# Mutating a minibinder against invasion associated locus B protein

The target was invasion associated locus B (IalB) protein from Hyphomicrobiales.

Target sequence: MKSSVIAACAIFLTSCAVAQAQPVKLNSFGAWGVYSYKNDGRDTCYILSIPTTMKPDHVDHGDNFFLVAPPPRSSSGYVPQAIMGYDLEPGSTLTATVGDKAFTLAPQGRAAWTRREVRDAELVAAMKAGATMTLNARSRRGTETIYSFSLKGMTAALKGAARCAR

Starting minibinder: QSLKEQLDAGDPSGINLLLKSENKMRTAKDPDEFSEALNQMIDYLNAGDLEKAQKVFEEFKKSQ

Co-folded model of the target and the binder:
């Protein structure tokens, strides 16, 4: 009686396609994270921290960040920047204080920068030498806010970010 | 998912788009145009909508 049964083992290779997010956080050092992004085909690294305290306590501050990133063009140095969780009062002045040194930042919408490259370098140097930075700001609605940032690990983080330029 | 929640999950994609876009938008002659575009992008990014944030940036570039 005829019956050649070829047992075809259908091997179902279920490929678990692991959706691999591009590694975008490189490291962290104390309170500072090191991150990367593509800018005109080149890797660019920056450091970022969030406040350790936010005043006043009874207000929704949203998400607030302080960043130190390379400049957008072929100028030298790193650019410190605040990004707030709210609209800043137009024409107001933010103050970043590290020890006995104070630096003014100018608001544009929810972000703020120093007005000059030499002040960027001085603020970054003060941050590398300090332990805590206090940021004073004013919202468009008239709330005066105060943020503390730990500077622990900031120098190591910035060295880590500089390695992207190699 | 807000920008902070994205960062806590290890995803700085929103911050990355913002920094990339700032490099182009800071060339605007009108600071109000820059401020408005930046705020709109941050609002979309805090809502987790990178596509709409990207669209704000693309429309800003066309207007220049």

All structures and binding changes here come from a computational model's assessment of predicted interfaces, and none was measured.

1. With K4E+E22L+D43H, the binder's predicted hold on the target loosened sharply. E4 put a negative charge beside the target's D63, and H43 gave up a salt bridge to the target's R110. L22 lost a hydrogen bond to the target's Q81, though it still touched W113 and now reached I83. The charge changes looked costly, but no single mutation could be blamed.

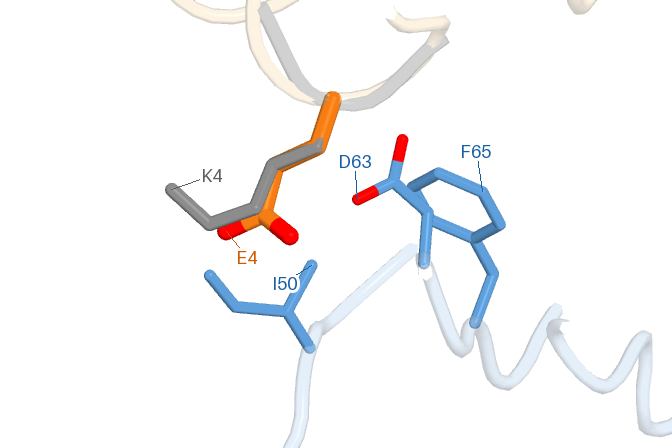
K4E near the target's I50, D63 and F65, with the old side chain gray, the new one orange and target residues blue. Throughout, dashed lines are the polar contacts of just the one model drawn; only those that persist from model to model count as bonds in the text.

2. The verdict on K20E was neutral for predicted binding. Glutamate rested against the target's Y37 as lysine had, suggesting that this contact did not depend on charge. The starting design remained the current lead.

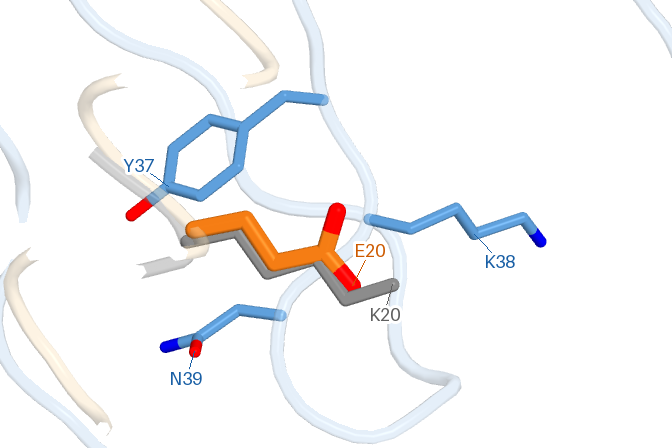
K20E beside the target's Y37, K38 and N39.

3. I15M+E22M+N23H came out as a predicted improvement and became the current lead. I15 had touched the target's Y46 and L48, and the longer, flexible M15 also reached F65 and L67. M22 traded a hydrogen bond to the target's Q81 for packing against I83, while keeping W113. H23 lay against the target's P72, as asparagine had. Fuller coverage of a hydrophobic surface probably helped, though the credit belonged to the three together.

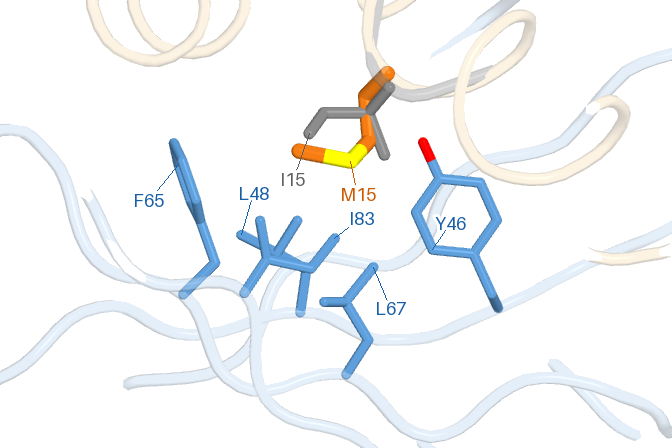
I15M among the target's Y46, L48, F65, L67 and I83.

4. With K20E on this new background, the predicted hold was essentially unchanged. E20 left the target's Y37 and sat near the like-charged D40, while the binder's K24 gained a salt bridge to that aspartate. The effects may have cancelled, and K20 stayed.

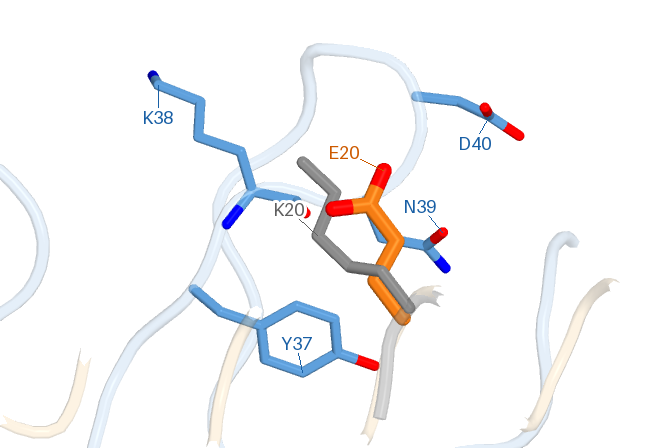
K20E with the target's Y37, K38, N39 and D40.

5. N16L was judged strongly destabilizing for predicted binding. N16, on the binder's second helix, had packed against the target's Y37 and hydrogen-bonded to Y46. The variant could not be placed reliably on the target, so its contacts were unknown. Leucine's side chain cannot form that bond, and its bulk may also have fitted poorly.

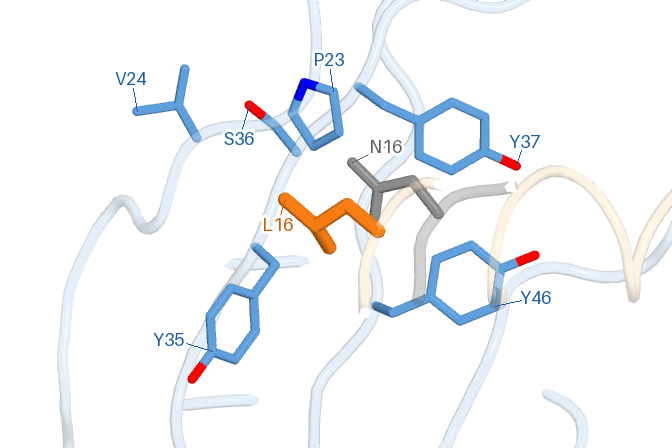
N16L near the target's P23, V24, Y35, S36, Y37 and Y46.

6. D11E+N16I+L19K amounted to a large predicted setback, again without a trustworthy bound structure. The binder's D11 had made no lasting contact. I16 removed the side-chain partner for the target's Y46, and K19 put a charge where leucine had packed against the target's Y46 and L67. Either of those two could plausibly have disrupted the interface.

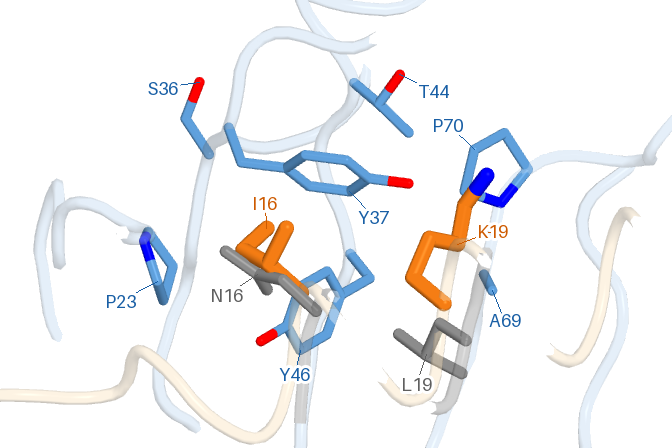
L19K and N16I near the target's P23, S36, Y37, T44, Y46, A69 and P70.

7. With L7K+L18K+N39K, the modelled hold weakened greatly, and no clear binding arrangement emerged. L7 had nestled against the target's Y35, L48 and F65, and L18 against I83. The binder's N39 had hydrogen-bonded to the target's D87 and the backbone of R110. Lysine is costly to bury against nonpolar surfaces and might also have been repelled by R110, but the three effects could not be separated.

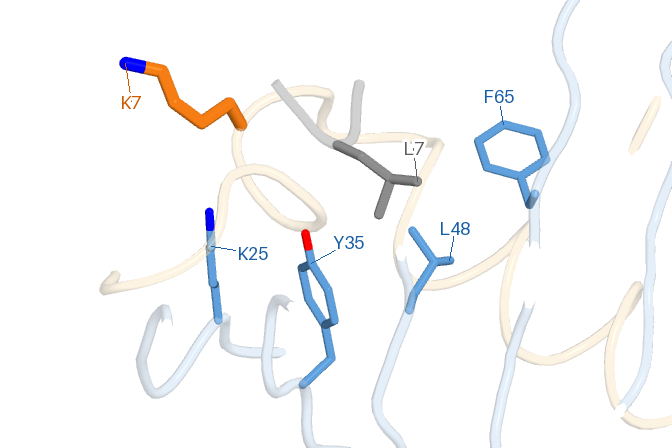
L7K near the target's K25, Y35, L48 and F65, with the variant laid onto the earlier design's pose.

8. N39D was rated strongly destabilizing for predicted binding. On the binder's third helix, aspartate kept the hydrogen bond to the backbone of the target's R110 and even added a salt bridge to that arginine. However, the hydrogen bond to the target's D87 gave way to two neighboring negative charges. Asparagine can donate a hydrogen bond to a carboxylate, and the salt bridge apparently could not make up for losing that.

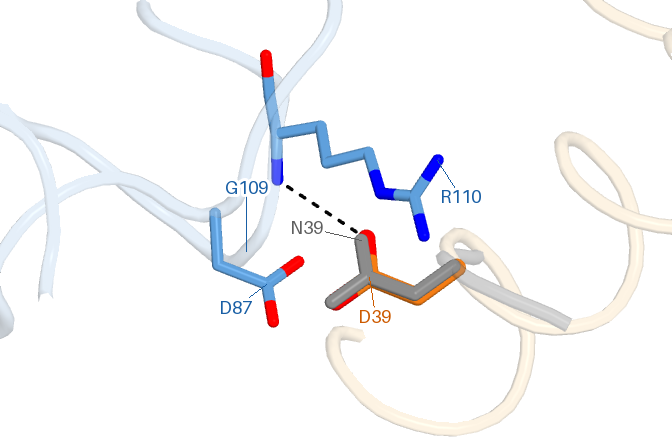
N39D beside the target's D87, G109 and R110.

9. N39L, too, added up to a large predicted setback. Leucine packed against the target's G109 and R110 but made neither of asparagine's hydrogen bonds, and the binder's S35 lost its bond to the G109 backbone. Since aspartate and leucine both gave up the bond to the target's D87, that interaction was the likeliest common cause.

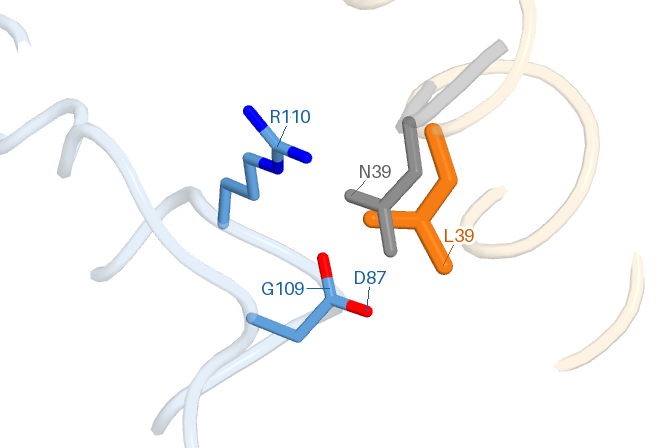
N39L beside the target's D87, G109 and R110.

10. With N16S, the predicted hold tightened, and this variant became the current lead. Serine kept the contact with the target's Y37 and the hydrogen bond to Y46. It also touched the target's P23 and made a second bond to Y46 through its own backbone. A small polar residue may have let the helix settle closer, which would also fit the poor showing of the leucine and isoleucine variants.

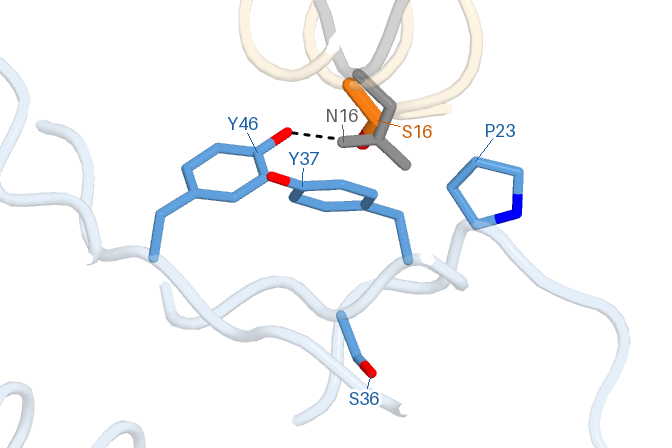
N16S near the target's P23, S36, Y37 and Y46.

11. K20E, now alongside S16, was once more called neutral for predicted binding. E20 kept the contact with the target's Y37 but lay near D40, while the binder's H23 gained a hydrogen bond to the target's Q81. The position seemed indifferent to the charge reversal, and lysine was retained.

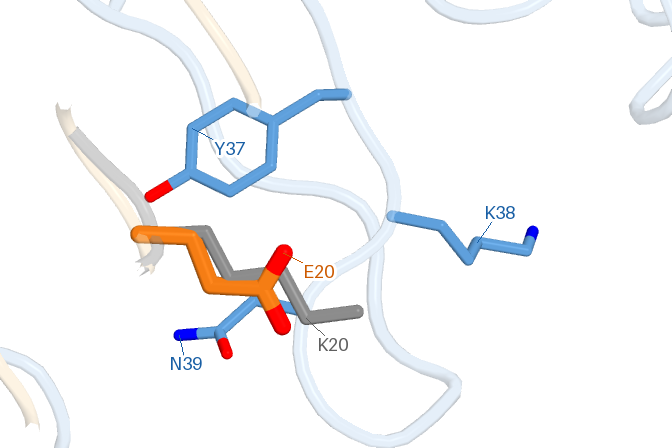
K20E next to the target's Y37, K38 and N39.

12. E33A came out as a neutral change in the prediction and was not kept. Neither glutamate nor alanine at this spot on the binder's third helix made a lasting contact with the target, so there was little to gain or lose.

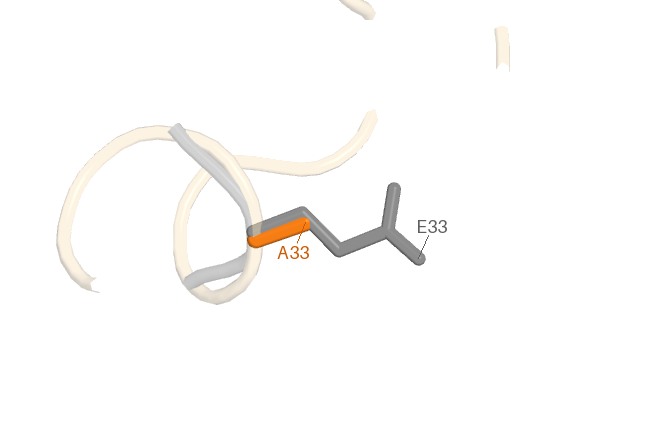
E33A, with no target residue close enough to be drawn.

13. With M25G, the computed hold tightened, making this the current lead. M25 had no stable contact with the target, and glycine only grazed the target's W113. Elsewhere, the binder's S13, L19 and M22 gained contacts with the target's P23, Y37 and Q81, respectively, while its K24 lost a salt bridge and its N39 lost some contacts. Removing the side chain may have let the helices shift, but the contacts did not clearly explain the gain.

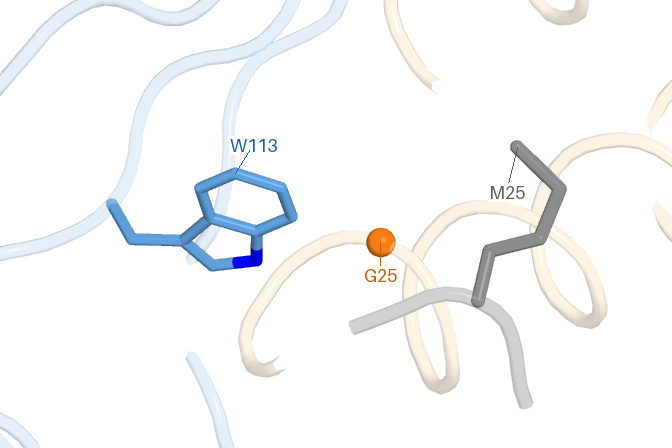
M25G near the target's W113.

14. M22Q was judged strongly destabilizing for predicted binding. M22 had packed against the target's Q81, I83, A111 and W113. Glutamine hydrogen-bonded to Q81 and still touched W113 but lost I83 and A111, and the binder's L18 also slipped off I83. Because the two side chains are similar in length, this single mutation suggested that nonpolar packing mattered more here than a hydrogen bond.

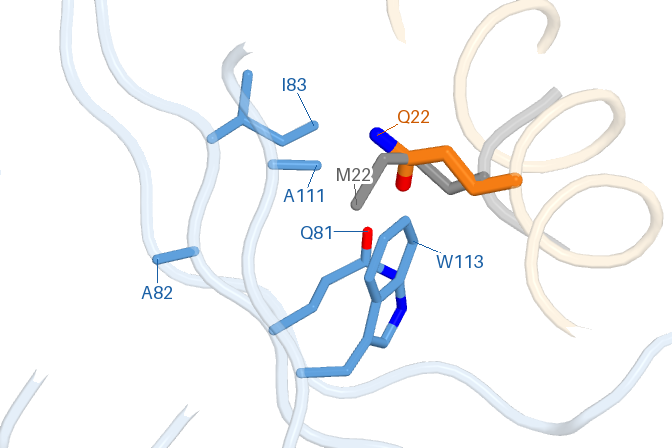
M22Q among the target's Q81, A82, I83, A111 and W113.

15. H23D worked out as a neutral change for predicted binding. Aspartate stayed against the target's P72 and exchanged a hydrogen bond to the backbone of P70 for one to the target's N39. One polar contact seemed about as good as the other, and H23 stayed.

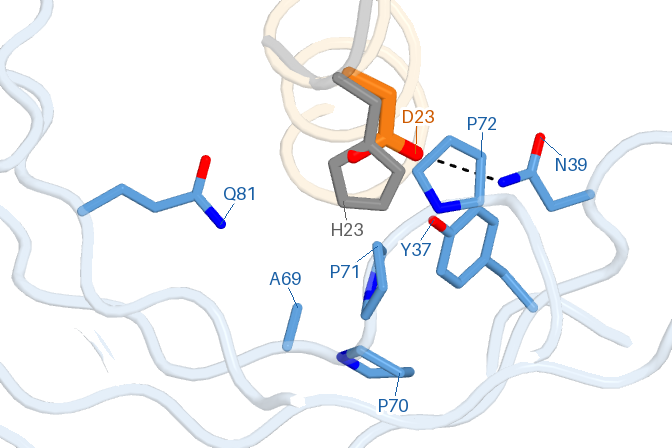
H23D near the target's Y37, N39, A69, P70, P71, P72 and Q81.

16. With D43G, the predicted hold stayed about the same, and the mutation was not adopted. The binder's D43 had formed a salt bridge with the target's R110 in the starting design, but only brushed it in the current lead. Glycine made no lasting contact, so by this stage the aspartate appeared dispensable.

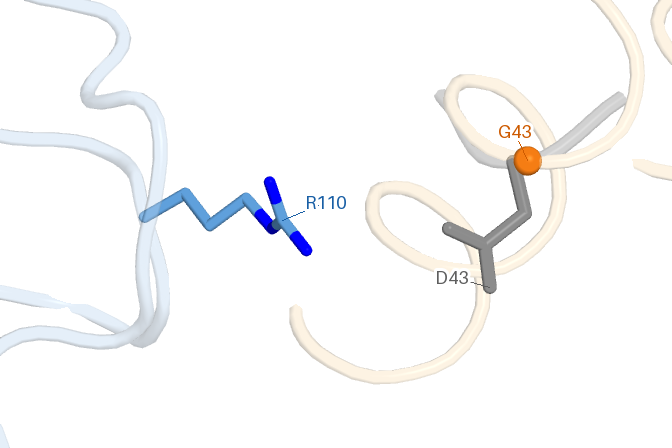
D43G near the target's R110.

17. K4L+L38A+I42L was rated strongly destabilizing for predicted binding. L4 touched the same target residues as lysine, I50, D63 and F65, but offered no positive charge to complement D63. A38 lost leucine's packing against the target's R110, although L42 leaned on that arginine more than isoleucine had. The binder's P31 and F34 also lost a hydrogen bond to the target's Q108 and a contact with A111, respectively. The third helix may have been seated less well, but no mutation was tested alone.

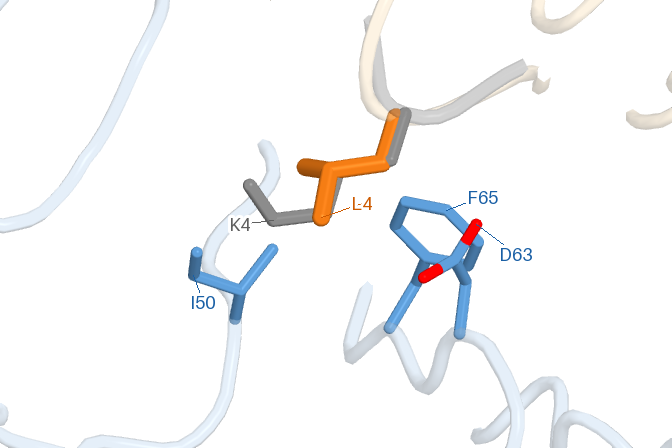
K4L beside the target's I50, D63 and F65.

The best design overall was the lead from variant 13, which carried I15M+N16S+E22M+N23H+M25G. It had a confidently modelled interface and was predicted to bind far better than the starting design.

Final minibinder: QSLKEQLDAGDPSGMSLLLKSMHKGRTAKDPDEFSEALNQMIDYLNAGDLEKAQKVFEEFKKSQ

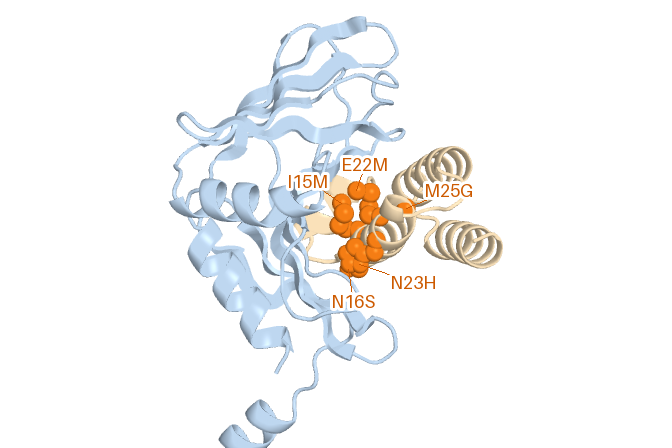
The final complex, with the target pale blue, the binder pale orange and side chains that differ from the start as orange spheres.

For this target, the predictions favored broad nonpolar packing with a few well-placed polar groups. The binder's L3, L7, P12, M15 and L19 covered the target's surface around Y35, Y37, Y46, L48, F65 and L67. Its L18, M22 and F34 covered the patch formed by the target's I83, A111 and W113. The binder's R26 made salt bridges to the target's E117 and D120, though it was never mutated.

Single mutations gave the clearest guidance. The predictions favored a small hydrogen-bonding residue, serine, at binder position 16 for the target's Y46, and methionine over polar glutamine at 22. They preferred a neutral hydrogen-bond donor, asparagine, at 39 between the target's D87 and R110, and glycine over methionine at 25 for less obvious reasons. Positions 20, 23, 33 and 43 tolerated the substitutions tried singly.

The changes to avoid, according to the predictions, were a bulky hydrophobic residue at binder position 16 and an acidic or nonpolar one at 39. On the weaker evidence of combined mutations, they also argued against putting charges at 7, 18 or 19, replacing K4 near the target's D63, or shortening L38.